The site on this nucleotidyltransferase from the Patescibacteria group posed a mixed chemical problem. Its helices and loops place aliphatic and aromatic side chains beside amides and charged groups, so an antibody has to cover nonpolar surface without leaving buried polar groups unpaired. All structures and binding effects described here were computed, and none was measured.

Target: MNEIIASFGKSLQRLEEVLQVQKTIIARDAAIQRFEFTVELAWKSIQQFLRVQNIVCRSPKQCLEEAFKFGLVADNPLWLKMMEDRNLTVHTYNEETAEKIYSHLKDYLEPLGELREKLEKTTG

Starting antibody Fv: VH: QVQLVQSGAEVKKPGSSVKVSCKASGGNFSYNSISWVRQAPGQGLEYLGWIIPLRGRTKYNEKFKGRVTITADKSTSTAYMELSSLRSEDTAVYYCARIVFERKKGEERDYWGQGTMVTVSS VL: DVVMTQSPLSLPVTLGQPASISCRSSQSLVDDDGDSYLYWFQQRPGQSPRRLIYKASNRDSGVPDRFSGSGSGTDFTLKISRVEAEDVGVYYCMQNYESLPTFGQGTKLEIK

Numbering is sequential along each chain and follows no antibody scheme. Antibody residues are marked heavy or light, and all others belong to the target. Each variant was built on, and compared with, the best design so far, the incumbent.

## Variant 1: heavy S30D

Heavy S30D, in CDR-H1, was predicted to bind better and was carried forward. Neither serine nor aspartate touched the target consistently, so direct contacts did not explain the gain.

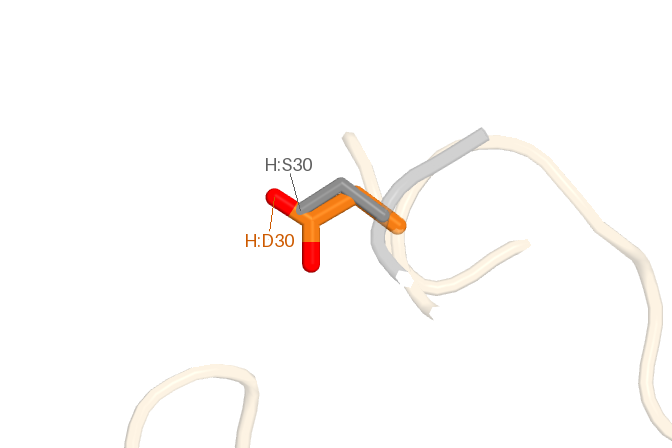
Heavy S30D, with the old side chain gray and the new one orange; target residues, blue in other close-ups, are too distant to appear. These views use one predicted model apiece and draw its polar contacts as dashes; the text follows the consensus of the predictions, so the two can differ.

## Variant 2: light Y97Q

Light Y97Q, in CDR-L3, ranked lower and was dropped. The tyrosine had rested against Arg58, whereas the glutamine hydrogen-bonded to Arg51 through its backbone, and light Asn96 gained a hydrogen bond to Asn54. An aromatic ring offers arginine a broad surface, which these bonds apparently did not replace.

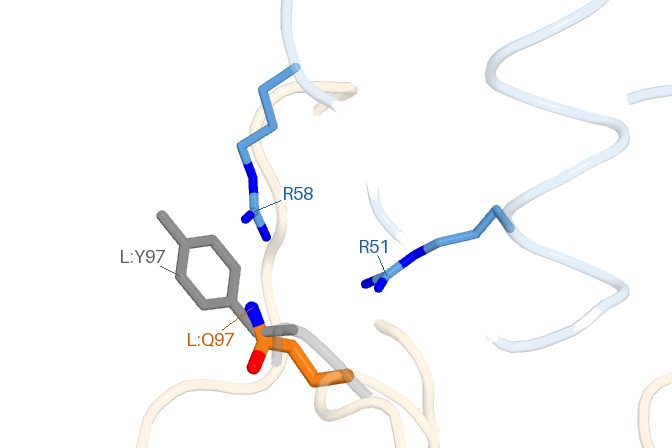
Light Y97Q with target Arg51 and Arg58.

## Variant 3: light Y37D and P101S

With light Y37D in CDR-L1 and light P101S in CDR-L3, predicted affinity was far lower, and the incumbent stayed. The tyrosine had packed against Arg51, and the proline had grazed Asn54. The variant could not be placed reliably on the target, and neither substitution could be blamed alone.

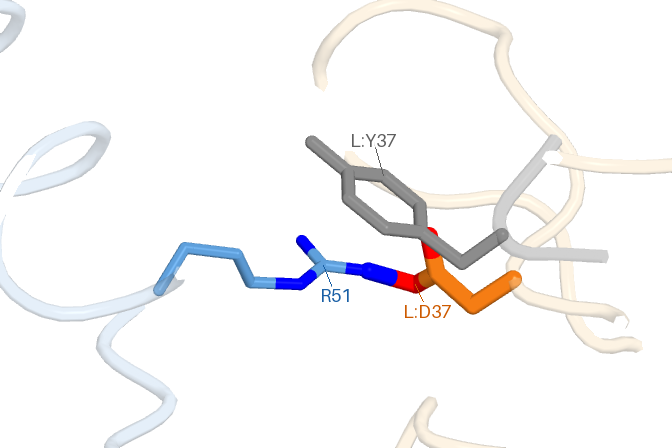
Light Y37D with target Arg51.

## Variant 4: heavy R103T

Heavy R103T, in CDR-H3, was expected to hurt and was rejected. The arginine had brushed Met1, Asn2 and Thr123. Threonine made no lasting contact, perhaps for lack of reach, and heavy Ser33 lost its hydrogen bond to Asn54.

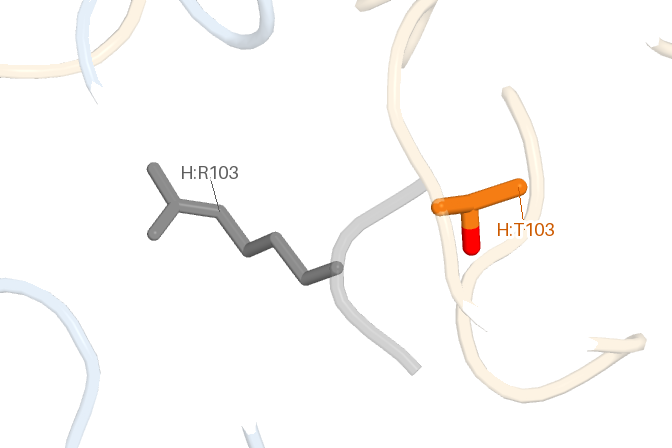
Heavy R103T, with the old binder laid onto the new pose and no target residue near enough to draw.

## Variant 5: light E98I

Light E98I, in CDR-L3, was predicted to be severely damaging and was discarded. The glutamate had only skimmed Val56, and no dependable pose emerged with isoleucine. So faint a contact did not explain the loss, although negative charge may matter near the target's arginines.

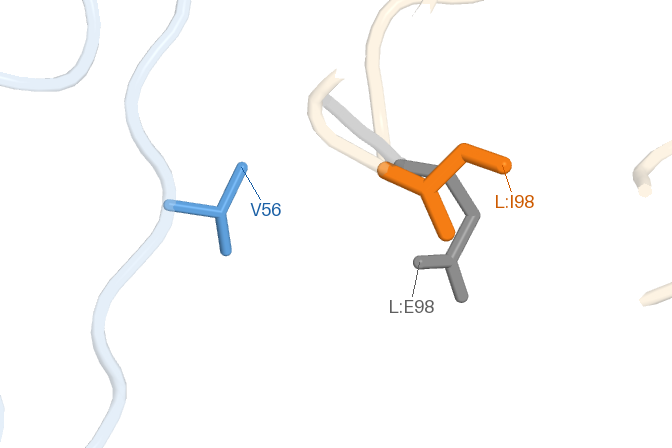
Light E98I with target Val56.

## Variant 6: heavy R55E

Heavy R55E, in CDR-H2, ranked far below the incumbent. The arginine had hydrogen-bonded to the Phe68 backbone and lain against Phe70, while the variant's pose was uncertain. Glutamate cannot donate a hydrogen bond to a backbone carbonyl, a plausible part of the penalty.

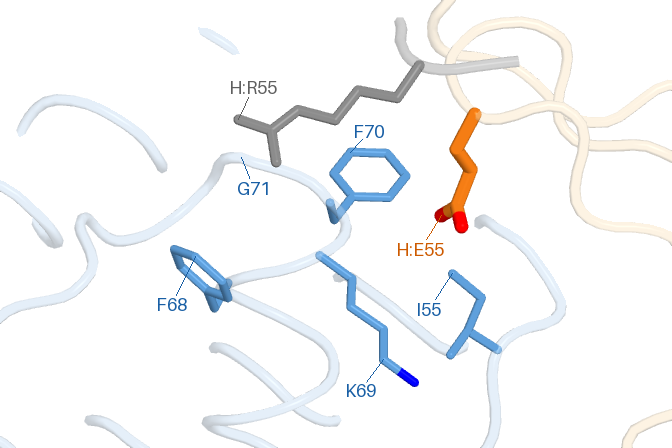
Heavy R55E with target Ile55 and Phe68 to Gly71.

## Variant 7: heavy R55N and light Y37N

The variant carrying heavy R55N and light Y37N was predicted to bind far worse and was set aside. The original residues had engaged Phe68 and Phe70, and Arg51, respectively. The short amides may have failed to reach these partners, but no reliable pose was available to show this.

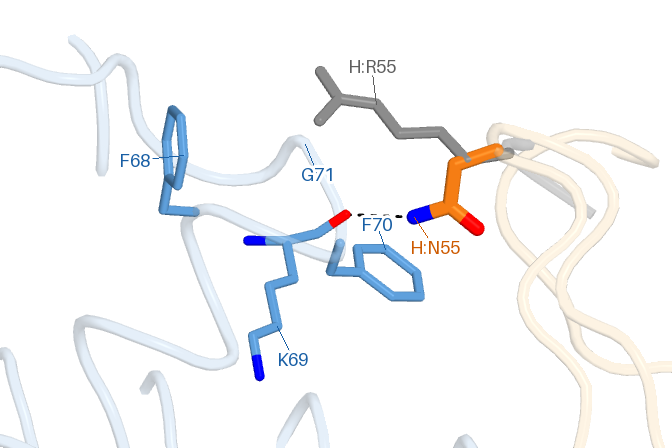
Heavy R55N with target Phe68 to Gly71.

## Variant 8: heavy F101Y and light N96H

Heavy F101Y in CDR-H3 and light N96H in CDR-L3 were together predicted to be advantageous, giving a new incumbent. Where phenylalanine had grazed Val52, tyrosine packed against Asn2 and Thr123 and formed a backbone-to-backbone hydrogen bond with Gly124. Its hydroxyl may suit these more polar surroundings. The histidine kept the backbone hydrogen bond to Arg51 and added packing and a hydrogen bond with Asn54.

Heavy Trp50, Ile99 and Glu108 also gained contacts with target Ile55, Val52 and Met1, respectively, while heavy Asn32 lost a hydrogen bond to Gln53. This comparison could not divide the credit between the substitutions.

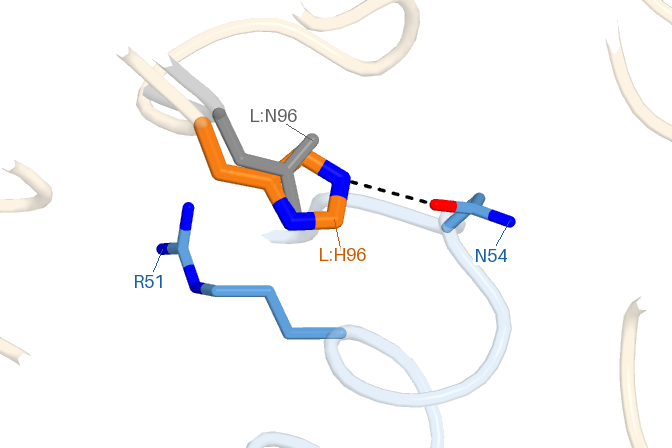
Light N96H with target Arg51 and Asn54.

## Variant 9: heavy R57Y and E108Q

Heavy R57Y in CDR-H2 with heavy E108Q in CDR-H3 lowered predicted affinity, and neither was kept. The arginine had packed against Ile55 and formed a salt bridge with Glu66, whereas tyrosine lay against Lys69 and hydrogen-bonded to its backbone. Heavy residue 108 shifted from Met1 to Val52, and heavy Tyr31 lost contact with Lys118. The missing salt bridge was a plausible cause, though it was not isolated.

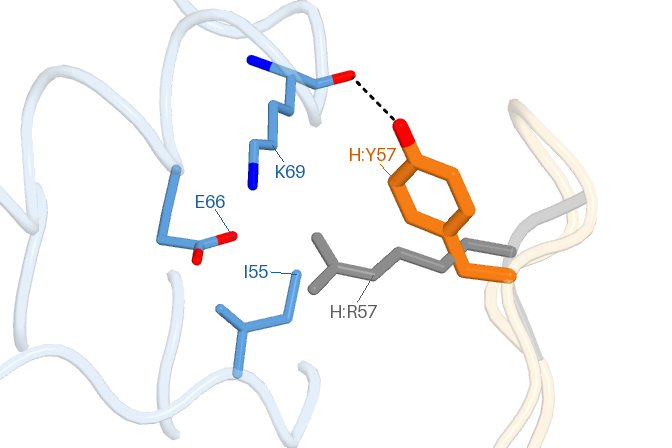
Heavy R57Y with target Ile55, Glu66 and Lys69.

## Variant 10: heavy I52V and light D60A

Heavy I52V in CDR-H2 with light D60A in CDR-L2 ranked higher and became the incumbent. The smaller valine kept the contact with Phe70, but both it and heavy Trp50 lost Ile55. Heavy Tyr31 gained a hydrogen bond to Lys118, and heavy Glu108 gained packing against Val52, suggesting that the interface had resettled. Light residue 60 had no persistent contact in either form, although an indirect contribution remained possible.

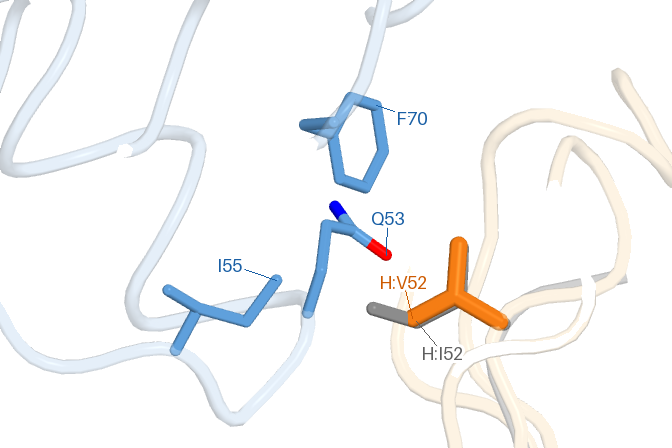
Heavy I52V with target Gln53, Ile55 and Phe70.

## Variant 11: heavy R55D and light Y54N

Heavy R55D, paired with light Y54N in the framework, was expected to hurt and was not adopted. The arginine had hydrogen-bonded to the Phe68 and Lys69 backbones and covered Phe70, while aspartate scarcely reached Lys69. Heavy Leu54 lost Gly71, and heavy Tyr101 lost Met1. Light residue 54 had no stable contact before or after, so loss of the long hydrogen-bond donor was the likelier cause.

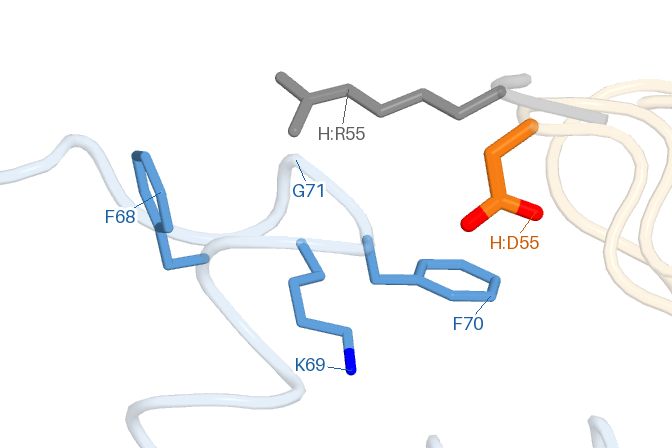
Heavy R55D with target Phe68 to Gly71.

## Variant 12: heavy Y31D and light Y37I

Combining heavy Y31D in CDR-H1 with light Y37I gave far lower predicted affinity, and the pair was rejected. Heavy Tyr31 had spanned Phe70, Lys118 and Thr122 and hydrogen-bonded to Lys118, but aspartate retained only Thr122. The isoleucine preserved packing against Arg51, which suggested that the heavy-chain ring was the greater loss.

Light Asp32 and light Asp33 gained salt bridges to Lys44, and the former also bonded to Gln47. Against this, heavy Leu54 lost Gly71, heavy Arg103 its hydrogen bond to Thr123, and light Asp31 its salt bridge to Arg51.

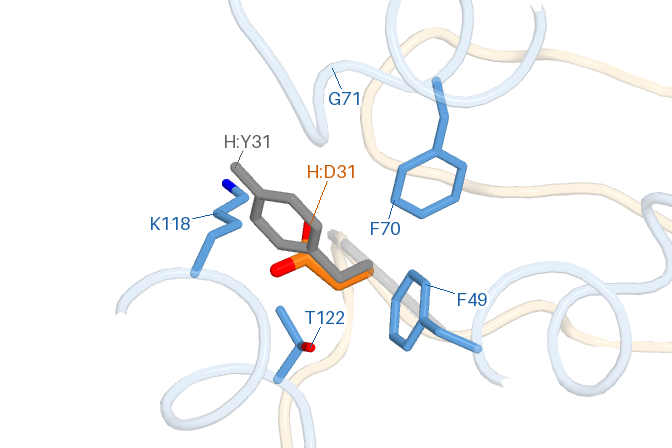
Heavy Y31D with target Phe49, Phe70, Gly71, Lys118 and Thr122.

## Variant 13: heavy N32V and E108L

Heavy N32V in CDR-H1 and heavy E108L were predicted to be tolerated, leaving the incumbent in place. Valine kept the asparagine's faint contact with Gln53 but not with Thr122. Leucine added Met1 to the glutamate's packing against Val52, yet the extra nonpolar contact brought no evident net gain.

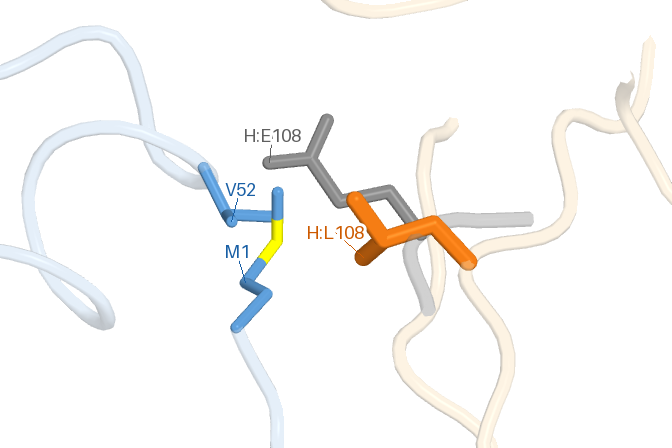
Heavy E108L with target Met1 and Val52.

## Variant 14: heavy R103H and light Y54V

Heavy R103H with light Y54V ranked about level with the incumbent, which was retained. Like arginine, histidine packed against Glu120 and Thr123 and hydrogen-bonded to Thr123 and the Gly124 backbone, which probably explained the tolerance. It traded packing on Gly124 for Ile5, while heavy Tyr101 lost Met1 and gained a hydrogen bond to Glu3. Light residue 54 again made no lasting contact.

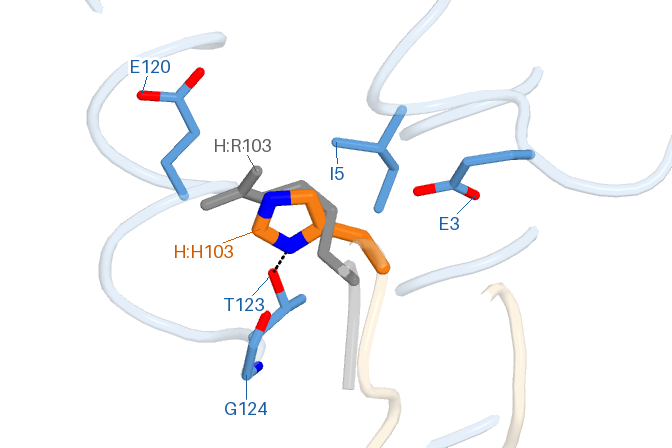
Heavy R103H with target Glu3, Ile5, Glu120, Thr123 and Gly124.

## Variant 15: heavy Y101F

The reversion heavy Y101F was predicted to bind worse, so tyrosine stayed. It had packed against Met1, Asn2, Ile5 and Thr123, whereas phenylalanine merely brushed Arg51, Val52 and Asn54. Heavy Leu54 lost Gly71, heavy Ile99 lost Val52, and heavy Arg103 lost its hydrogen bond to Thr123. This substitution isolated the hydroxyl, which appeared to favor a loop position against the target's termini.

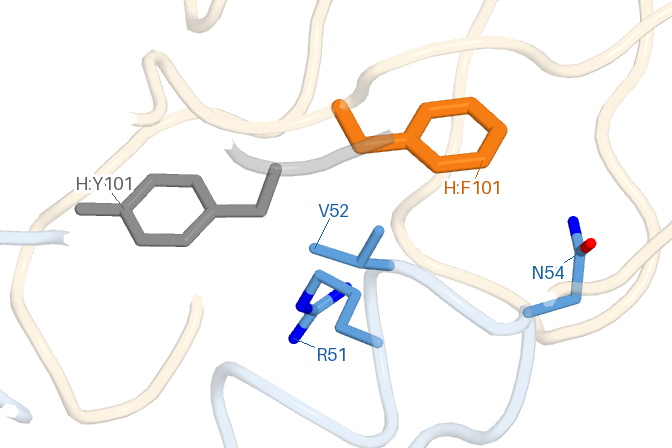
Heavy Y101F with target Arg51, Val52 and Asn54, the old binder laid onto the new pose.

## Variant 16: heavy I99N and light Y37V

With heavy I99N in CDR-H3 and light Y37V, predicted affinity was essentially unchanged, and the incumbent stood. Packing against Val52 gave way to marginal asparagine contacts with Val52 and Gln53, while valine still met Arg51. Heavy Tyr101 lost Met1, and light Tyr97 lost its backbone hydrogen bond to Arg51. New contacts with Glu3 from heavy Tyr101 and heavy Arg103 may have compensated.

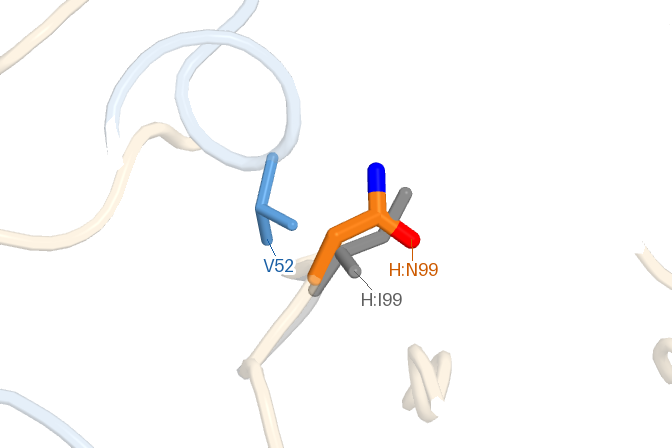
Heavy I99N with target Val52.

## The resulting design

The best design was variant 10, carrying heavy S30D, I52V and F101Y with light D60A and N96H. It ranked far above the start, and its interface was predicted with confidence.

Final Fv: VH: QVQLVQSGAEVKKPGSSVKVSCKASGGNFDYNSISWVRQAPGQGLEYLGWIVPLRGRTKYNEKFKGRVTITADKSTSTAYMELSSLRSEDTAVYYCARIVYERKKGEERDYWGQGTMVTVSS VL: DVVMTQSPLSLPVTLGQPASISCRSSQSLVDDDGDSYLYWFQQRPGQSPRRLIYKASNRASGVPDRFSGSGSGTDFTLKISRVEAEDVGVYYCMQHYESLPTFGQGTKLEIK

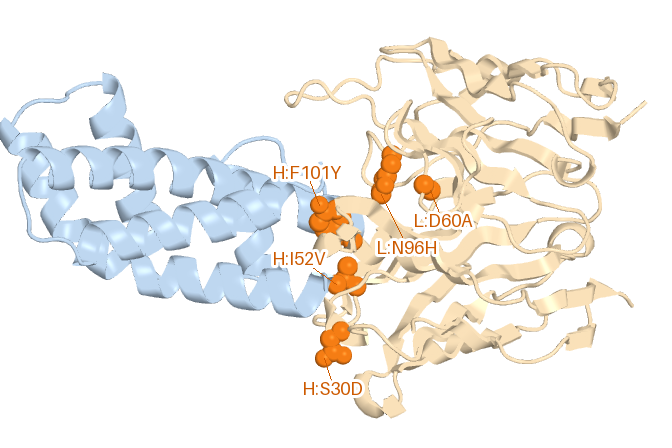
The final complex, with the target pale blue, the binder pale orange and the side chains that differ from the start as orange spheres.

Around target Phe70, the predictions favored tyrosine at heavy 31, aliphatic side chains at heavy 52 and 54, and arginines at heavy 55 and 57 to reach the backbone carbonyls and Glu66. At the target's termini, they favored tyrosine at heavy 101 and a hydrogen-bond donor with reach, arginine or histidine, at heavy 103. Along Arg51, Asn54 and Arg58, the preferred design used light Asp31 for salt bridges, light His96 for hydrogen bonds and light Tyr97 for aromatic packing.

The predictions argued against acidic residues at heavy 55, phenylalanine at heavy 101, threonine at heavy 103, glutamine at light 97 and isoleucine at light 98. Evidence against aspartate at heavy 31, asparagine at heavy 55, tyrosine at heavy 57 and small polar residues at light 37 came only from paired substitutions and was less certain.